The target was a Hedgehog/Intein (Hint) domain-containing protein from Sphingomonadaceae.

Here is its sequence: MIGHHIIDIDGCLRATNHSSVSAEDILALGGLATRNLEVWLEIYGESWLLGPLDRVELDADTVAFFRTRAVTPVGFAFNRAERTTIALAA

And here is the starting minibinder: MTDKEIGERLAELEGELAAAMQELLDYKRAHGKKAPYNAVQARRHKVAHALERVLDHRAENGLYDEKIYFGMIDFFKDFFRAVAAL

Backbone model:
């Protein structure tokens, strides 16, 4: 399917035309852009916190699953020196 | 891929989707609110992946229909909501 990928945000399945997404993109797509939320990628029973520079490449072979959570004061200062790109494996 | 082969593969993928749906339903019906989060999520992910395979096969083989595509996504969104309520 050219131009569309299937993702899930907080249990709400949807299509998107993004080929890769950041936490900010996920919040915007979920209608949560004005909230103080962190975004987690769920992969086969594990969860990965997306930092501000992280991107998830969306693959036509799989569905990416995202969960949002309120940022705690201790956890919201997350910084990484470099961008991490996460490629999903089926 | 011939028209016959496209149809046979689609039926196979639809069967896998139906089986994944049944597995999730059976699990939630058996465990209800006591179902572990990760066990339910694994089964939900299996359904979503099976759905994507059906939709991708249709798109790759000239069977894309916008109403079917978004209608199936909406149906499974509602299906997951219904399963969560069990």
């Amino acid at each position: 399917m050219i131009g569309h990928h299937i993702i899930d945000i907080d249990g709400c399945l949807r299509a998107t035309n993004h080929s890769s997404v950041s936490a900010e993109d996920i919040l915007a797509l979920g209608g949560l852009a004005t909230r103080n939320l962190e975004v987690w990628l769920e992969i086969y029973g594990e969860s990965w916190l997306l930092g501000p520079l992280d991107r998830v490449e969306l693959d036509a072979d799989t569905v990416a699953f995202f969960r949002t959570r309120a940022v705690t004061p201790v956890g919201f200062a997350f910084n990484r020196a470099e961008r991490t790109t996460i490629a999903l494996a089926a | 891929m011939t028209d016959k082969e496209i149809g046979e593969r689609l039926a196979e993928l639809e069967g896998e989707l139906a089986a994944a749906m049944q597995e999730l339903l059976d699990y939630k019906r058996a465990h209800g609110k006591k179902a572990p989060y990760n066990a339910v999520q694994a089964r939900r992910h299996k359904v979503a992946h099976a759905l994507e395979r059906v939709l991708d096969h249709r798109a790759e083989n000239g069977l894309y229909d916008e109403k079917i595509y978004f209608g199936m996504i909406d149906f499974f969104k509602d299906f997951f909501r219904a399963v969560a309520a069990l």

Every structure and binding outcome you will meet was computed, not measured.

Round one tried H45R, in the binder's second helix, and it scored far below the starting design, our first parent. The histidine had rested against the target's F65. With arginine, the binder could not be placed reliably, so the contacts offered no explanation.

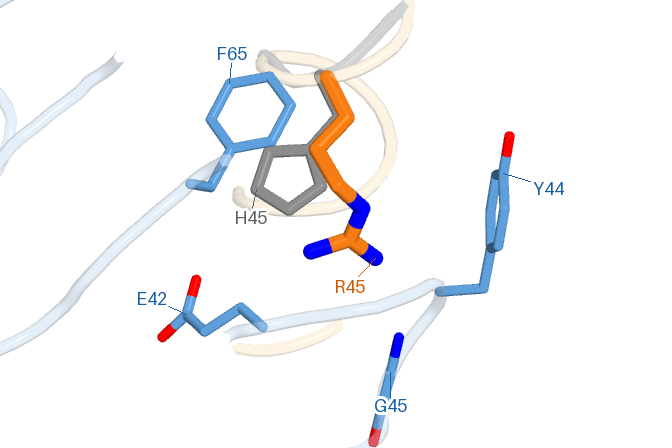
H45R overlaid on the parent's pose near target E42 and F65, with the old side chain gray, the new one orange and target residues blue. In every panel, a dashed line is a polar contact in that particular model; only those that persist from model to model count as bonds in the text.

Round two paired R44W with H49W on the same helix, and came out far behind in the prediction. R44 had formed a salt bridge with target D8, while H49 had hydrogen-bonded to target T62 and the V63 backbone. No dependable complex emerged, and neither tryptophan could be blamed separately.

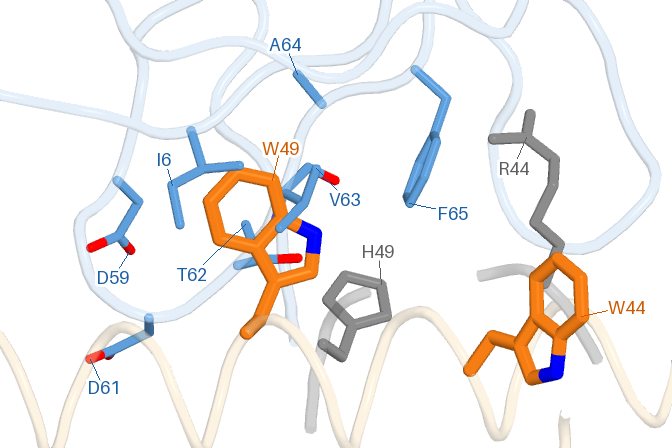
R44W and H49W overlaid on the parent's pose, near target T62, V63 and F65.

Next, R44Y was predicted to bind far more weakly, again without a convincing placement. Tyrosine has no positive charge to offer target D8, and its rigid ring may have fitted poorly.

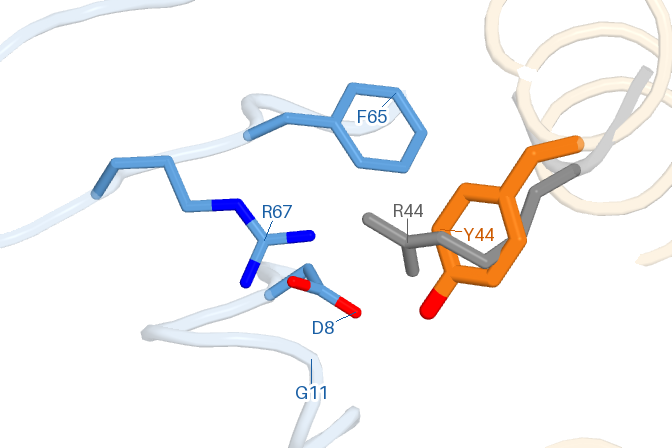
R44Y overlaid on the parent's pose, near target D8 and F65.

In round four, H49W alone scored below the parent. Tryptophan still touched target T62 and V63 and reached target Y44, but gave up histidine's hydrogen bonds and its contact with target F65. A larger surface apparently could not replace those interactions.

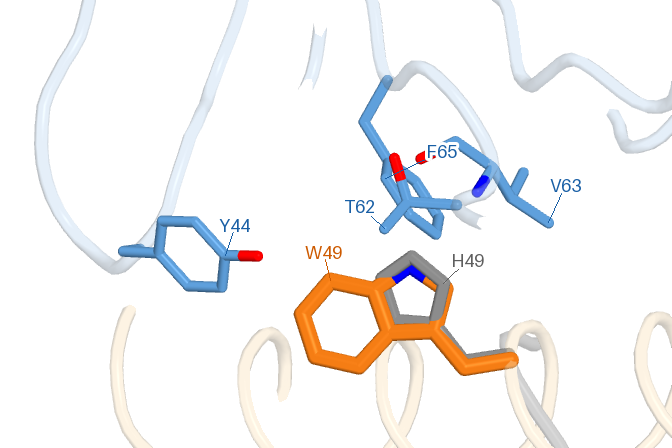
H49W among target Y44, T62, V63 and F65.

Round five, F80I in the third helix, was predicted to destabilize the complex greatly. Phenylalanine had lain against target L13. The shorter, branched isoleucine may have covered that leucine poorly, though the modeled complex was too uncertain to tell.

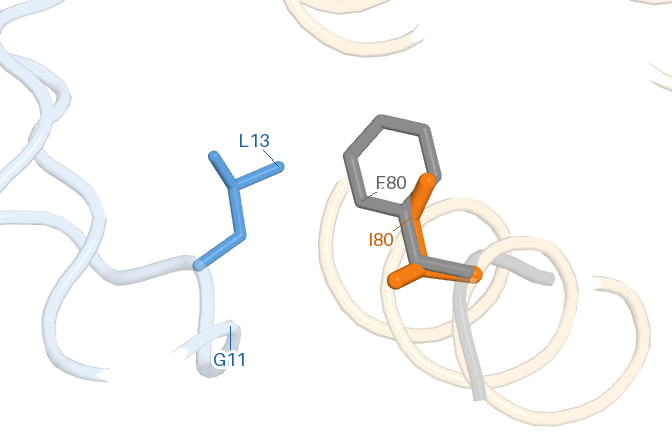
F80I overlaid on the parent's pose, near target G11 and L13.

Round six, K77N, also in the third helix, scored far above the parent. Lysine had simply leaned on target C12. Asparagine kept that contact, added packing against target L13 and hydrogen-bonded to its backbone. The short amide seemed well matched to this strand, outweighing contacts lost elsewhere with target D61 and R14. This design became the parent.

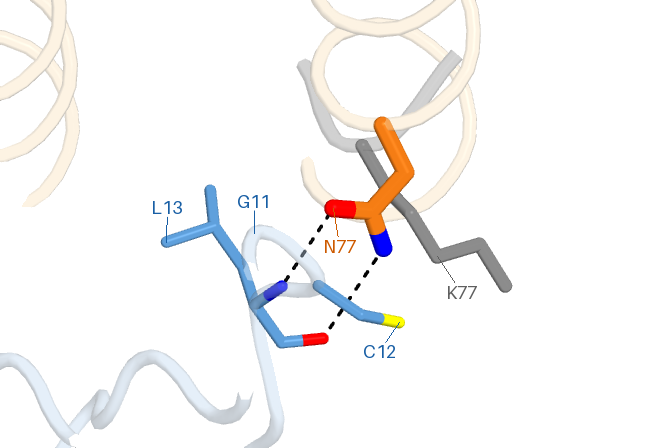
K77N beside target G11, C12 and L13.

Round seven combined A48L and L55M in the second helix, and fell far behind in the prediction. Leucine kept alanine's contacts with target V63 and F65 and reached L13, while methionine found no steady partner. Meanwhile, binder H49 and E52 stopped packing against target T62. Extra bulk at 48 may have displaced them, but neither change was tested alone.

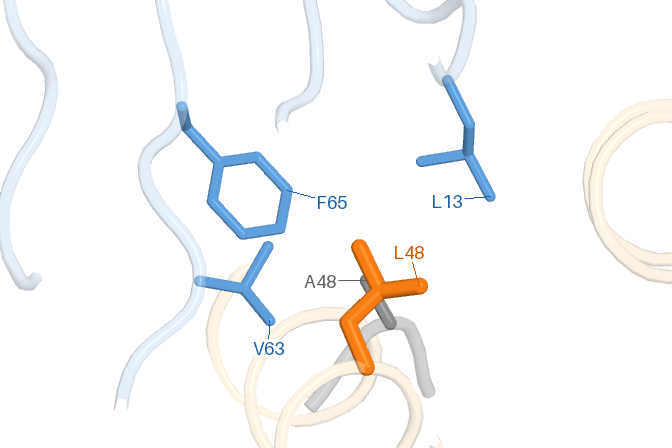
A48L among target L13, V63 and F65.

With R44T and F80L, round eight was predicted to bind much more weakly. Leucine still met target L13, but threonine merely grazed target F65, and the salt bridge to D8 was gone. That loss was a plausible cause, though removing the ring at 80 could also have mattered.

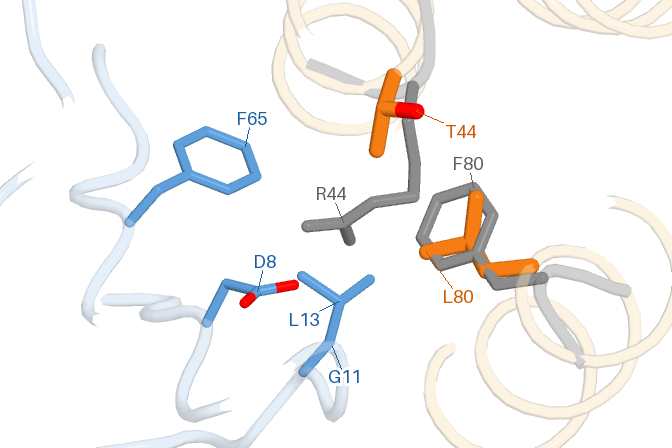
R44T and F80L with target D8, L13 and F65.

Round nine's change, N77F, scored far below the parent and left the binder's placement uncertain. A phenylalanine side chain cannot hydrogen-bond to the target's L13 backbone, which supported the idea that this position favored a small polar group.

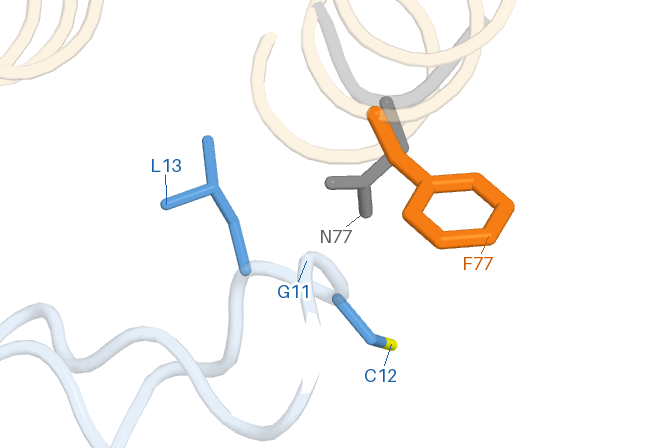
N77F beside target G11, C12 and L13.

Round ten tried R44Y with N77 now in place, and it came out far behind in the prediction. Once more there was no reliable complex, so the gain at 77 apparently could not offset trading target D8's charged partner for a ring.

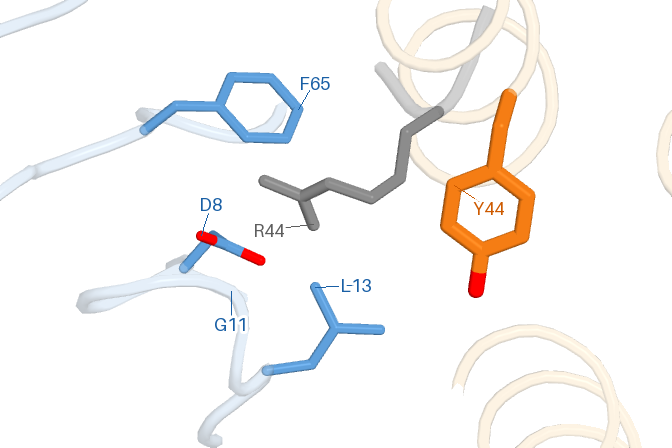
R44Y overlaid on the parent's pose, near target D8, L13 and F65.

In round eleven, R44E was predicted to bind more weakly. Glutamate, negative like target D8, made no lasting contact, and binder Y37 lost its hydrogen bond to target E42. Notice that reversing the charge cost less than tyrosine had; the contacts did not explain why.

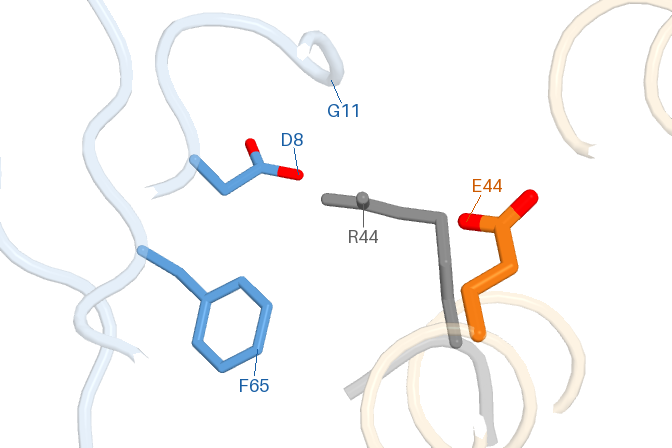
R44E near target D8, G11 and F65.

Round twelve brought E52Y and L55W to the second helix, and scored below the parent. Glutamate had hydrogen-bonded to the backbone of target T62 and V63; tyrosine bonded to that of A60 and lost touch with T62. At 55, a glancing contact with target I6 became one with H4. The rings may have been too bulky, but their effects could not be separated.

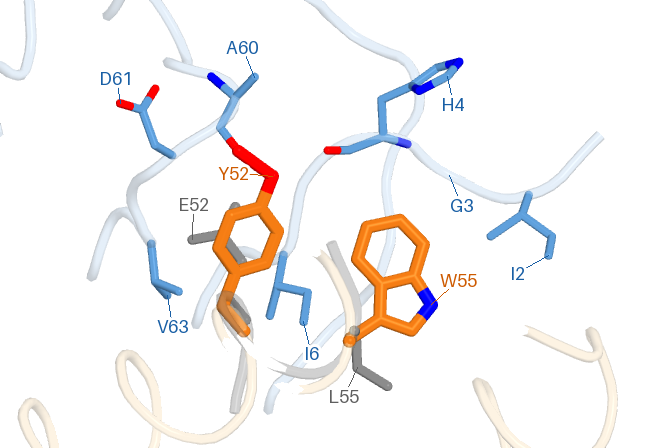
E52Y and L55W with target H4, I6, A60 and V63.

Round thirteen, E52K, was predicted to bind more tightly. Like tyrosine, lysine hydrogen-bonded to the target's A60 backbone and reached D61, but it preserved the packing against T62 as well as I6 and V63. A flexible, positive side chain probably suited the acidic D61 better than glutamate had. K52 joined N77 in the parent.

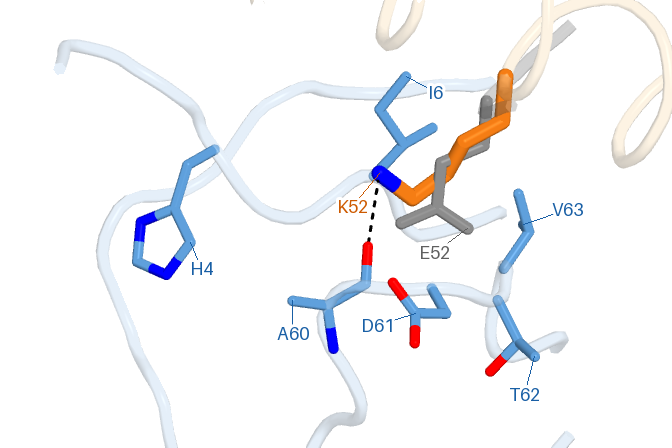
E52K among target I6, A60, D61, T62 and V63.

In round fourteen, the second-helix change Y37Q came out behind in the prediction. Tyrosine had packed against and hydrogen-bonded to target E42 and R67. Glutamine held neither, and binder Q41 also lost its bond to E42, suggesting that the ring helped organize this polar patch.

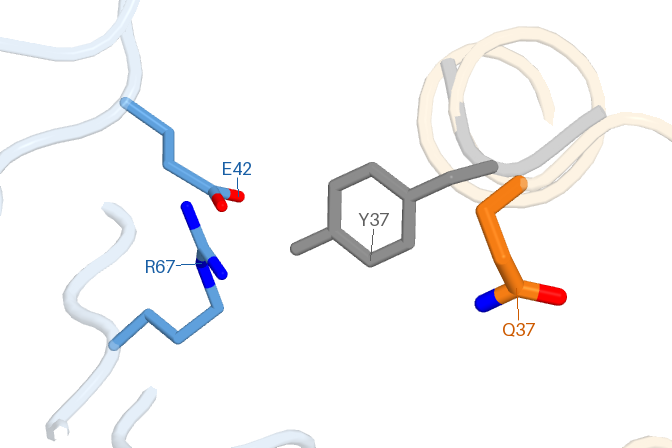
Y37Q beside target E42 and R67.

Round fifteen combined H45R with H49N, and the pair was predicted to stabilize the complex. Arginine lay against target F65, as histidine had. Asparagine stayed on target T62, gave up packing against V63 and F65, and hydrogen-bonded to the V63 backbone. A close approach between like charges, binder D56 and target D61, also disappeared.

Remember that H45R alone had scored far below the start. N49 may have made room for it, but positions 52 and 77 had changed too, so neither member of the pair could take the credit. Both went into the parent.

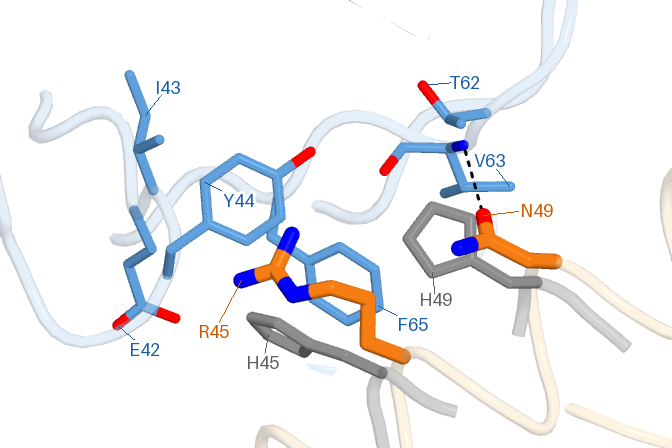
H45R and H49N with target T62, V63 and F65.

Round sixteen, N38S in the second helix with Y69L in the third, scored below the parent. Serine lost asparagine's contact with target G45. Leucine stayed against target A15 and reached I6, but lacked tyrosine's hydrogen bond to the target's G3 backbone. Either loss could have been responsible.

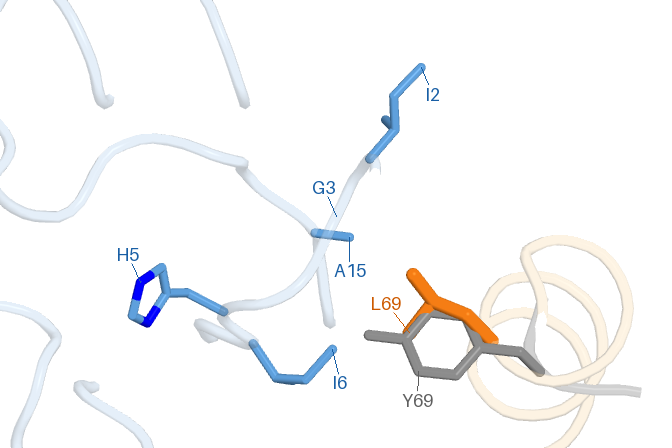
Y69L near target G3, I6 and A15.

Then came Q41N, in the second helix, predicted to bind more weakly. Glutamine had hydrogen-bonded to target E42, whereas asparagine only brushed it. The same amide on a chain one carbon shorter probably lacked the reach.

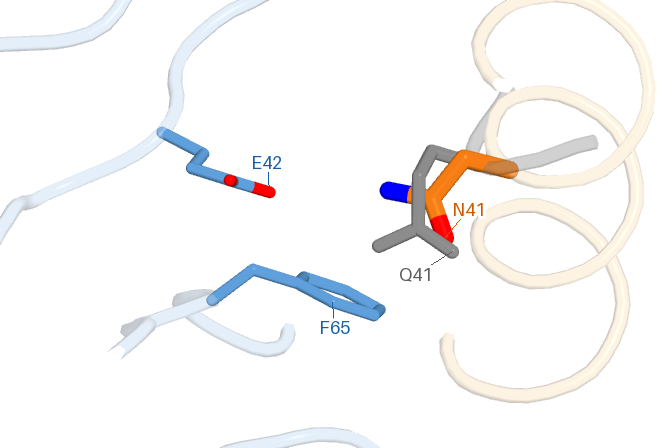
Q41N near target E42 and F65.

In round eighteen, L55H came out behind in the prediction. Leucine had only skimmed target I6, and histidine just as lightly met target M1, G3 and H4. New packing appeared elsewhere, so the contacts left this decline unexplained.

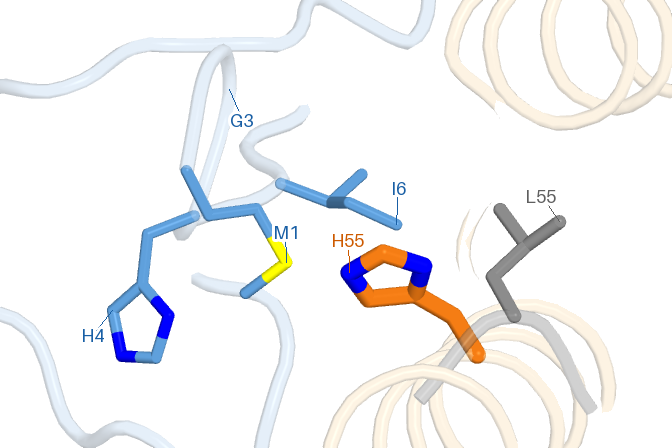
L55H near target M1, G3, H4 and I6.

Round nineteen, Q41G, was predicted to destabilize the complex severely. The glutamine's hydrogen bond to target E42 vanished, and binder Y37 let go of E42 too. Binder R45 formed a salt bridge there instead, evidently not enough. Glycine may also have loosened the helix, which would fit its costing more than asparagine.

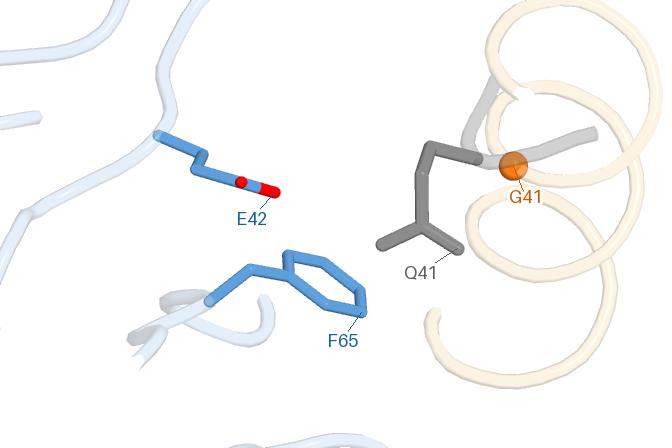
Q41G near target E42 and F65.

So the best design was round fifteen's, which carried H45R, H49N, E52K and K77N and scored far above the start.

Here is its sequence: MTDKEIGERLAELEGELAAAMQELLDYKRAHGKKAPYNAVQARRRKVANALKRVLDHRAENGLYDEKIYFGMIDFFNDFFRAVAAL

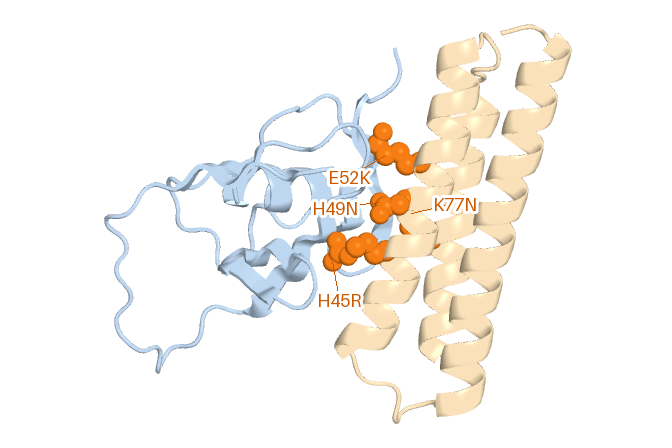
The whole final complex, with the target pale blue, the binder pale orange and side chains that differ from the start as orange spheres.

What, then, did this target want? The predictions favored polar side chains of suitable length and charge. The clearest case was asparagine at binder position 77, bonding to the target's L13 backbone. They also favored arginine at 44 for target D8, lysine at 52 beside target D61, and tyrosine at 37 with glutamine at 41 for target E42. For hydrophobic packing, they preferred phenylalanine at 80 against target L13.

Paired changes gave less certain support to a small alanine at 48 against target V63 and F65, arginine at 45 together with asparagine at 49, asparagine at 38, and tyrosine at 69.

As for what to avoid on the binder, the predictions went against aromatic rings at 44 and 77, tryptophan at 49, negative charge at 44 and 52, shorter side chains at 37, 41 and 80, and histidine at 55. Added bulk that came at the price of a hydrogen bond or salt bridge repeatedly scored below the parent.